The target is a DUF6573 family protein from Ralstonia pickettii.

Target sequence: MQGDLFPKEFRQSVETTLCVGESRAKQIADRVLVPVSEALSRECAFKVPVALSSAAWEECVEWAEATTQEALWGVLFAALGAIRGMDRKTDSADFEVQRVASAEASASPVRLKVIVGPGDKREPVLTIYLADEV

Starting minibinder sequence: GEEEREELKERYRELKRKEWEVLKAAEGDRPEARKAVREFSEIFQELIEEHPEMREIIKEEDPKAFLLSSPYVQ

Computed backbone of the complex, before any changes:
């Protein structure tokens, strides 16, 4: 892996004639990734595009007792903390959020991982997954 | 000179440390955390405007800063 956060054009050769690429745009269109609005990501001081995997979205954002925006903001704020703690040698960080239980009132931690990687134009992008998903 | 550059590095480290303390203290309080993010973003932008060499210092001290309210990400 690289010592720098992100080389300007570090990519595996992304396609062969026989492979169907899984572009970020296609992943968003297929709802494999759920993009965060630019306005909300800027509230959390992100300067690059941010998305959550559908699994992370379902576990942490789409659940019965909290508004979607409050829960999403909480995930982004926790990711902000995780990114500020990354060193030069890493491109991912594990973190946790507390998921408020439904009527049971038990909070439960959900382990997440935020990853810095290239977008479709090789720009830096952030994706948040469940930690065991990747 | 070199002493001035080292003072700026220490200034940056102190600001980053303080920012983190404020953000951690505001965990669970979205309005307060949002305010802190905005205020520290402004502080860092002013620092860079006053000291153009801060861009290189930030790249050295905080290689992930371009993901956040860092002026060299653009």
């Amino acid at each position: 892996m690289q010592g720098d956060l992100f080389p300007k054009e570090f990519r595996q050769s992304v396609e062969t004639t026989l492979c169907v690429g899984e572009s970020r745009a296609k992943q968003i269109a297929d709802r494999v990734l759920v993009p965060v609005s630019e306005a909300l990501s800027r509230e959390c001081a992100f300067k690059v595009p941010v998305a959550l995997s559908s699994a992370a979205w379902e576990e942490c954002v789409e659940w019965a007792e909290a508004t979607t925006q409050e829960a999403l903001w909480g995930v982004l704020f926790a990711a902000l903390g995780a990114i500020r703690g990354m060193d030069r040698k890493t491109d991912s960080a594990d973190f946790e959020v507390q998921r408020v239980a439904s009527a049971e009132a038990s909070a439960s931690p959900v382990r997440l991982k935020v990853i810095v990687g290239p977008g479709d134009k090789r720009e830096p992008v952030l994706t948040i997954y469940l930690a065991d998903e990747v | 000179g070199e002493e001035e550059r080292e003072e700026l590095k220490e200034r940056y480290r102190e600001l980053k440390r303080k920012e983190w303390e404020v953000l951690k203290a505001a965990e669970g309080d979205r309005p307060e955390a949002r305010k802190a993010v905005r205020e520290f973003s402004e502080i860092f932008q002013e620092l860079i405007e006053e000291h153009p060499e801060m861009r290189e210092i930030i790249k050295e001290e905080d290689p992930k800063a371009f993901l956040l309210s860092s002026p060299y990400v653009q």

Every structure and binding outcome described here is computed, and none has been measured.

The first variant is F66S+S70L. The binder's Phe66, in helix 4, rests against target Phe6 and Pro124, while Ser70, in the following loop, only grazes target Lys47. Predicted affinity falls, and no reliable complex emerges. Trading an aromatic ring for a small polar group may give up useful hydrophobic contact, but either mutation could be responsible. The starting design remains the parent sequence.

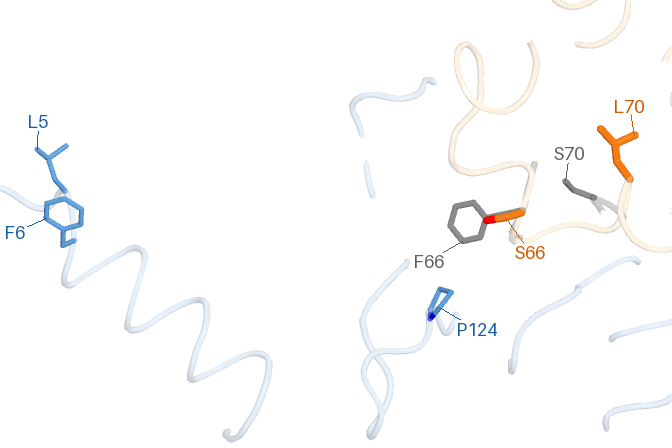
F66S+S70L near target Leu5, Phe6 and Pro124, with old side chains in gray, new ones in orange and target residues in blue. Dashes in these pictures mark polar contacts in a single prediction; a bond that most other predictions lack is treated as absent in the text.

L68M changes a binder loop residue that nestles among target Phe46, Leu80, Ile83 and Arg84. The mutation is predicted to be deleterious, and the binder's placement becomes uncertain. Methionine is also hydrophobic, but its flexible, unbranched chain may fill this pocket less snugly.

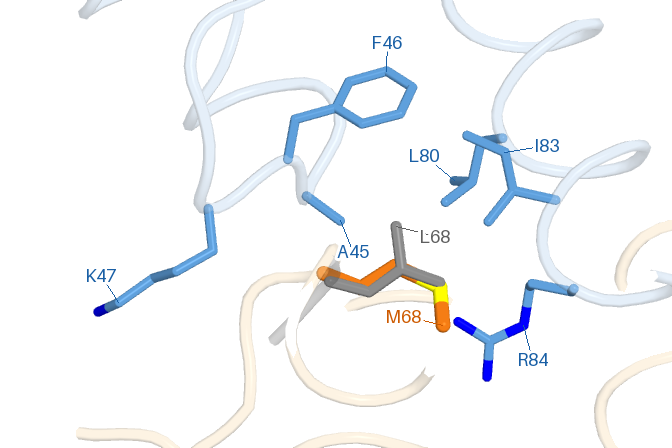
L68M among target Phe46, Leu80, Ile83 and Arg84.

P63V+F66R alters helix 4 of the binder, where Pro63 lies against target Arg88 and Phe66 against target Phe6 and Pro124. This variant comes out far behind in the prediction, without a dependable pose. Removing a rigid proline and putting a charge beside nonpolar residues are both plausible costs.

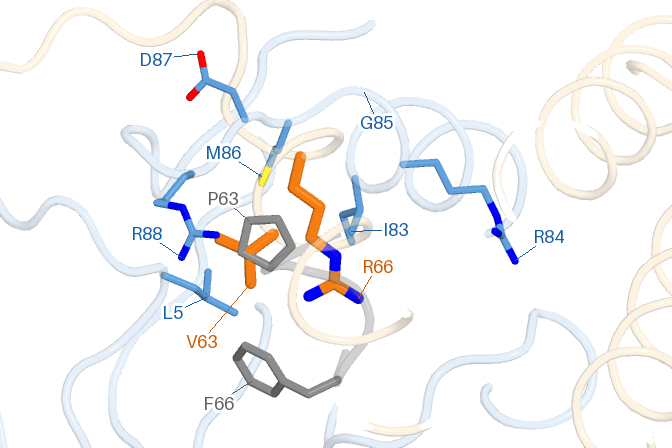
P63V+F66R overlaid on the parent pose, near target Leu5, Met86 and Arg88.

R30F+V37I moves to the binder's helix 2. Arg30 forms a salt bridge with target Glu43 and leans on Trp73, and Val37 touches target Ala45. Predicted affinity decreases sharply, and no trustworthy pose is found. Phenylalanine cannot keep the salt bridge, though this variant alone cannot separate the two mutations.

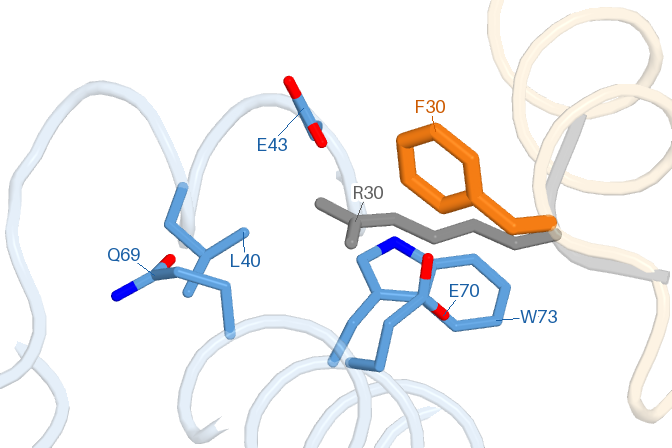
R30F overlaid on the parent pose, near target Glu43, Glu70 and Trp73.

P63E replaces only the binder proline that sits against target Arg88. It is predicted to be strongly deleterious, leaving the docking unresolved. Glutamate might have paired with that arginine, but a complementary charge is evidently not enough. Proline restricts the backbone and suits the start of a helix, so it may hold helix 4 in position.

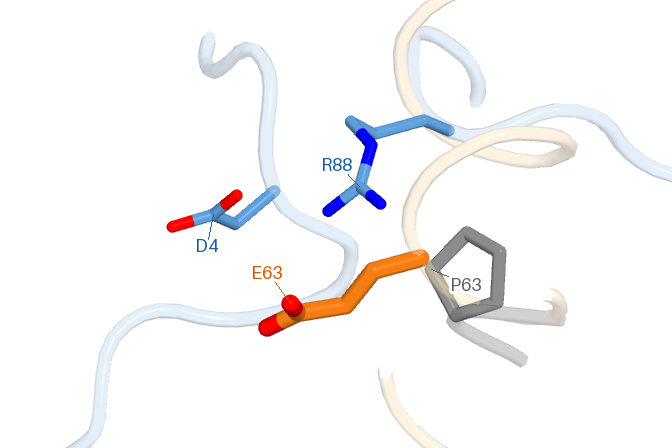
P63E overlaid on the parent pose, beside target Asp4 and Arg88.

In A33I+L67F, the binder's Ala33 (helix 2) starts out against target Trp73. Its Leu67 (helix 4) makes a backbone hydrogen bond with target Lys47 and tucks its side chain among Val48, Ile83, Val116 and Leu126. Predicted affinity falls steeply, with no convincing complex. Both mutations add bulk at existing contacts, so crowding at either site is a reasonable guess.

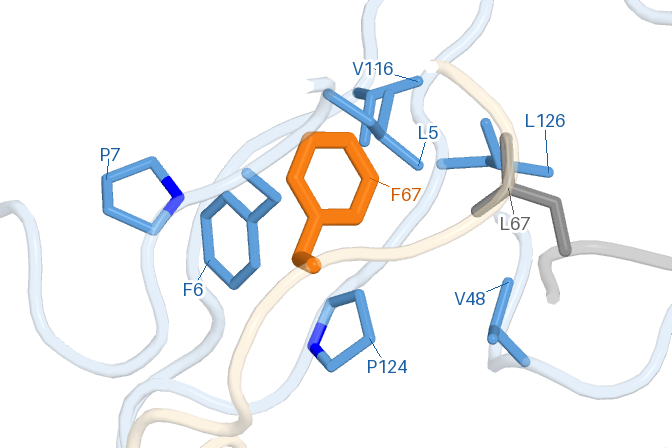
L67F overlaid on the parent pose, among target Val48, Val116, Pro124 and Leu126.

V37I is now made alone, at the binder valine touching target Ala45. The variant comes out ahead in the prediction and becomes the parent sequence. Ile37 reaches target Cys44 as well as Ala45, although the binder's Ala33 loses its contact with Trp73. One extra carbon probably fills spare room while preserving valine's branched shape. This also points to R30F as the likely problem in the earlier pair.

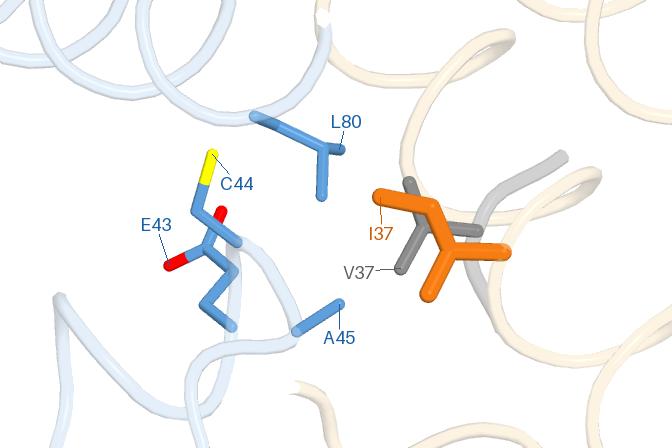
V37I beside target Glu43, Cys44, Ala45 and Leu80.

F66V shrinks the binder's Phe66, which in the new parent rests on target Pro124. Predicted affinity decreases, so the mutation is dropped. Val66 loses that contact and only skims target Lys47 and Val48. Hydrophobicity alone seems insufficient here, perhaps because valine is too short and is less comfortable in a helix.

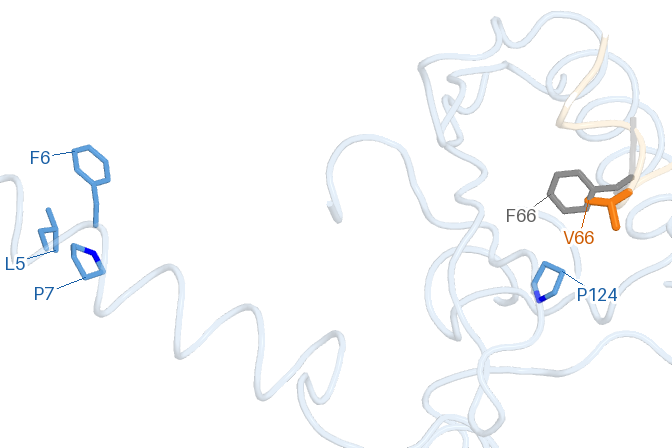
F66V near target Leu5, Phe6, Pro7 and Pro124.

A33M+P63Q changes the binder's Ala33, now against target Phe77, and Pro63, still against target Arg88. The pair is predicted to be highly deleterious, and the binder finds no well-defined position. The result fits both earlier suspicions, that position 33 has little room and that position 63 benefits from proline, without isolating either.

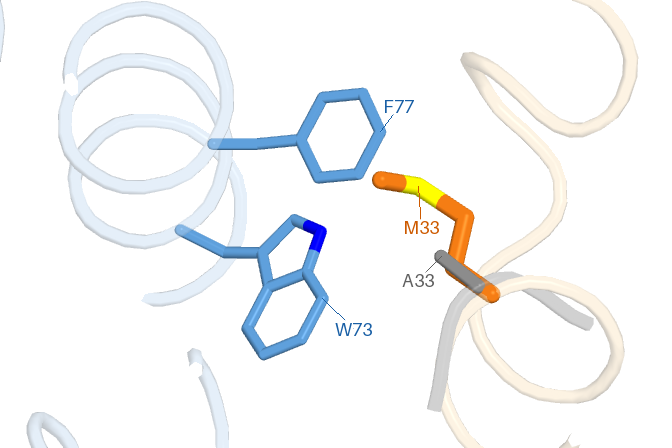
A33M overlaid on the parent pose, beside target Trp73 and Phe77.

E19L+R30Q involves two charged binder residues. Glu19, in helix 1, pairs with target Arg84, while Arg30 pairs with target Glu43 and lies against Trp73. Predicted affinity falls a long way, and the modelled arrangement is unreliable. Neither replacement can form a salt bridge, which suggests that at least one of these pairings matters.

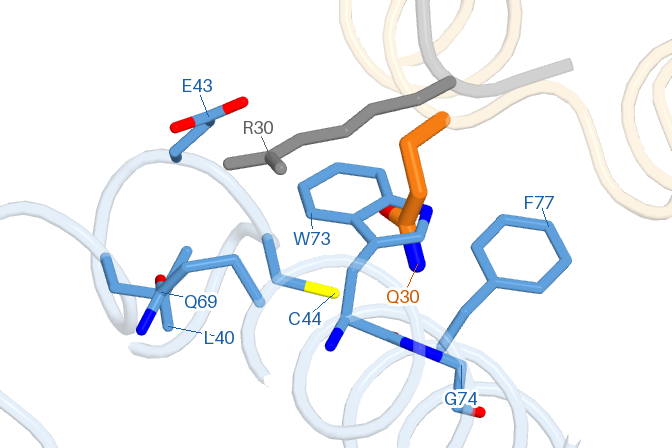
R30Q overlaid on the parent pose, near target Glu43, Gln69 and Trp73.

L68F puts an aromatic ring where the binder's leucine meets target Phe46, Leu80 and Ile83. It comes out behind in the prediction and is set aside. Phe68 keeps those neighbors and adds target Ala45, and the binder's Ala33 regains Trp73. The contacts do not explain the loss, a reminder that touching more of the target need not raise predicted affinity.

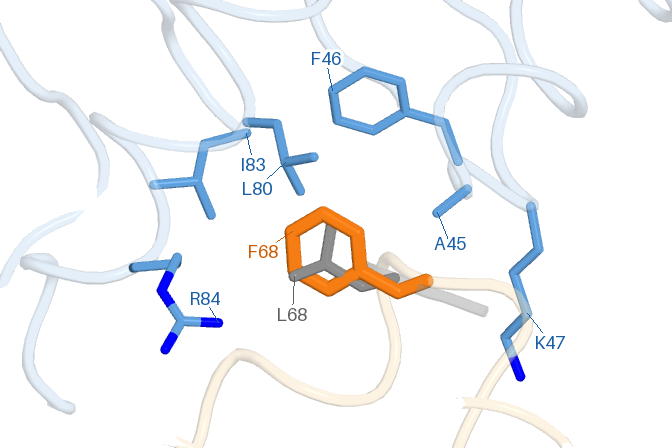
L68F among target Ala45, Phe46, Leu80 and Ile83.

L67D changes the binder leucine that sits among target Val48, Val116 and Leu126 and hydrogen-bonds to the Lys47 backbone. Predicted affinity decreases greatly, and no credible pose remains. Aspartate could in principle make the same backbone bond, so its side chain is the likely trouble: burying a charge among nonpolar residues means shedding water with little compensation.

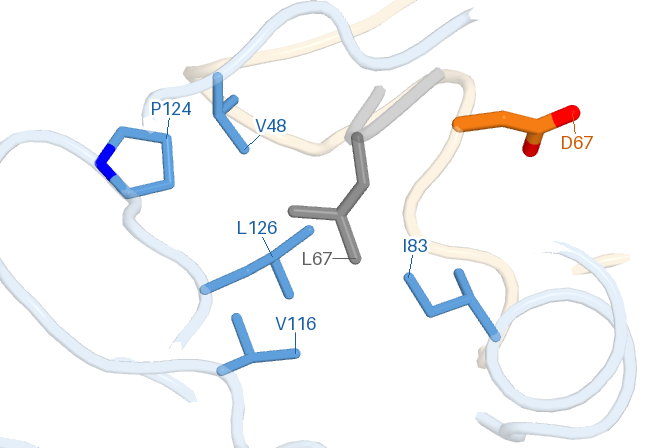
L67D overlaid on the parent pose, among target Val48, Val116 and Leu126.

R30N+L68F replaces the binder arginine that contacts target Glu43 and Trp73, together with the leucine beside target Phe46, Leu80 and Ile83. This variant lands far behind in the prediction, with its docking in doubt. L68F alone kept a pose and cost less in the same parent, so R30N probably adds the extra damage. Asparagine has neither arginine's charge nor its reach.

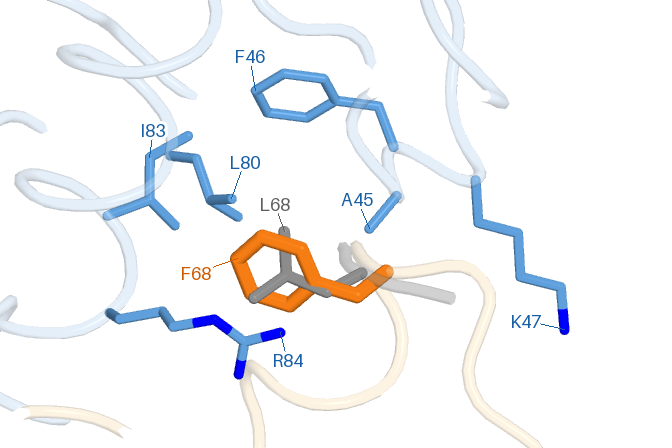
L68F, from R30N+L68F, among target Phe46, Leu80, Ile83 and Arg84.

I37V+F66Y restores valine where the binder's Ile37 touches target Cys44 and Ala45, and adds a hydroxyl to Phe66, which rests on target Pro124. Predicted affinity falls, and the parent sequence stands. Val37 now contacts target Phe77 instead, Tyr66 makes a backbone hydrogen bond to target Lys47, and the binder's Ala33 returns to Trp73. Undoing the earlier isoleucine gain could account for the result, so tyrosine's own effect is unclear.

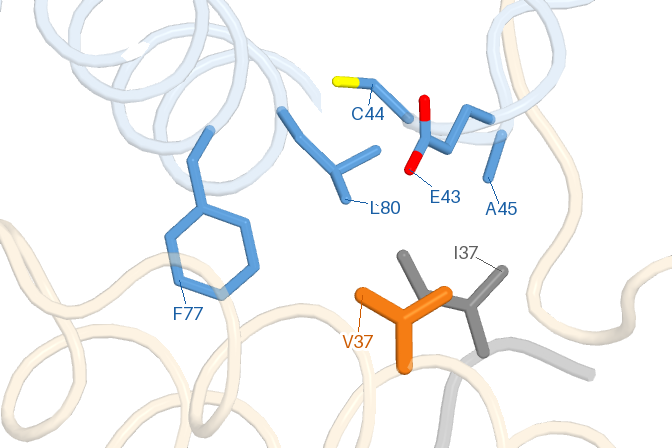
I37V near target Cys44, Ala45, Phe77 and Leu80.

A33G+S69Y removes the binder methyl group that touches target Phe77 and enlarges loop residue Ser69, which lies against target Ala45 and hydrogen-bonds to its backbone. Predicted affinity rises markedly, making this the new parent sequence. Gly33 only brushes target Trp73 and Phe77, and Tyr69 keeps the backbone bond.

Other contacts shift as well. The binder's Lys16 now lies along target Arg84 and hydrogen-bonds to its backbone, and Ala26 meets target Phe77. Meanwhile Trp20 leaves target Gly81 and Arg84, and Phe66 leaves Pro124, so that contact is apparently dispensable here. Glycine may let the helices settle differently against the target, but the gain cannot be assigned to either mutation.

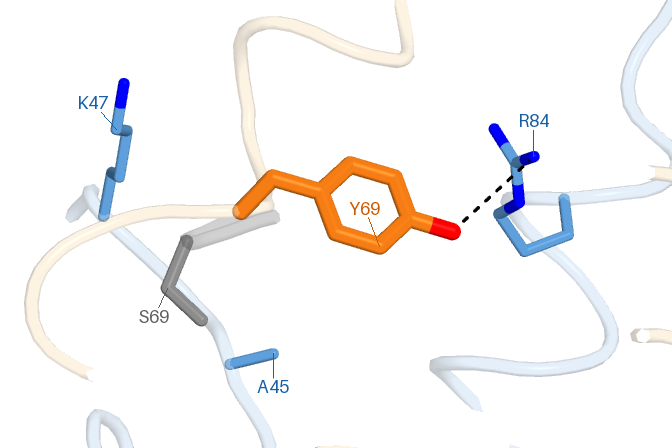
S69Y near target Ala45, Lys47 and Arg84.

W20L+L68F changes the binder's Trp20, in helix 1 and now without a consistent target contact, and Leu68, which touches target Phe46, Leu80 and Arg84. The pair is predicted to be beneficial and is kept. Leu20 settles against target Arg84 and Gly85, Phe68 adds target Ala45 and Ile83 to leucine's neighbors, and the binder's Arg34 gains contact with target Trp73. Since L68F was unfavorable in an earlier parent, either W20L outweighs its cost or the altered interface now suits the ring. These variants cannot tell us which.

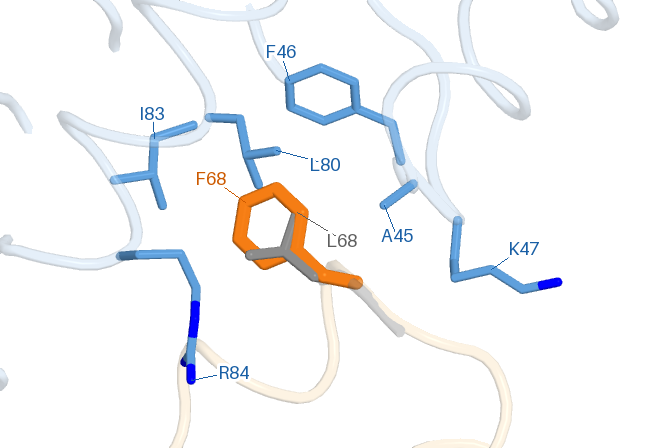
L68F, from W20L+L68F, among target Ala45, Phe46, Leu80, Ile83 and Arg84.

This variant is the best overall. It carries W20L+A33G+V37I+L68F+S69Y, has a confidently modelled interface, and comes out far ahead of the starting design in the prediction.

Final sequence: GEEEREELKERYRELKRKELEVLKAAEGDRPEGRKAIREFSEIFQELIEEHPEMREIIKEEDPKAFLFYSPYVQ

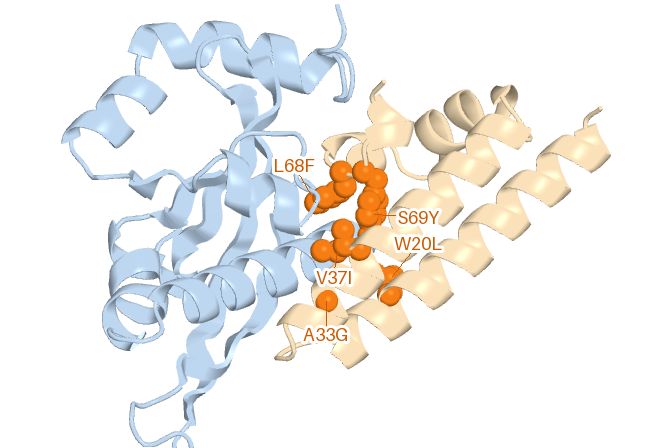
The final complex, with the target in pale blue, the binder in pale orange and the side chains that differ from the start as orange spheres.

Against this target, the predictions favor a well-fitted hydrophobic center. Binder position 67 suits leucine, which sits among target Val48, Val116 and Pro124. Position 68 takes leucine or, in the final setting, phenylalanine against target Phe46, Leu80 and Ile83. Backbone hydrogen bonds from binder positions 67 and 69 to target Lys47 and Ala45 secure this stretch. Isoleucine is favored over valine at binder position 37, beside target Cys44, Phe77 and Leu80.

Around that center, the predictions favor complementary charges. The binder's Arg30 pairs with target Glu43 and Glu70, Arg34 also pairs with Glu43, and both lie against Trp73. The binder's Glu19 and Asp62 pair with target Arg84, and Pro63 and Lys64 meet the target loop around Arg88. Binder Gly33 with Tyr69, and Leu20 with Phe68, are supported only as pairs.

The predictions argue against a charge at binder position 67, methionine at 68, valine at 66, and the loss of Pro63 or Arg30. Larger side chains at position 33 also look risky, although they were only tried alongside other mutations.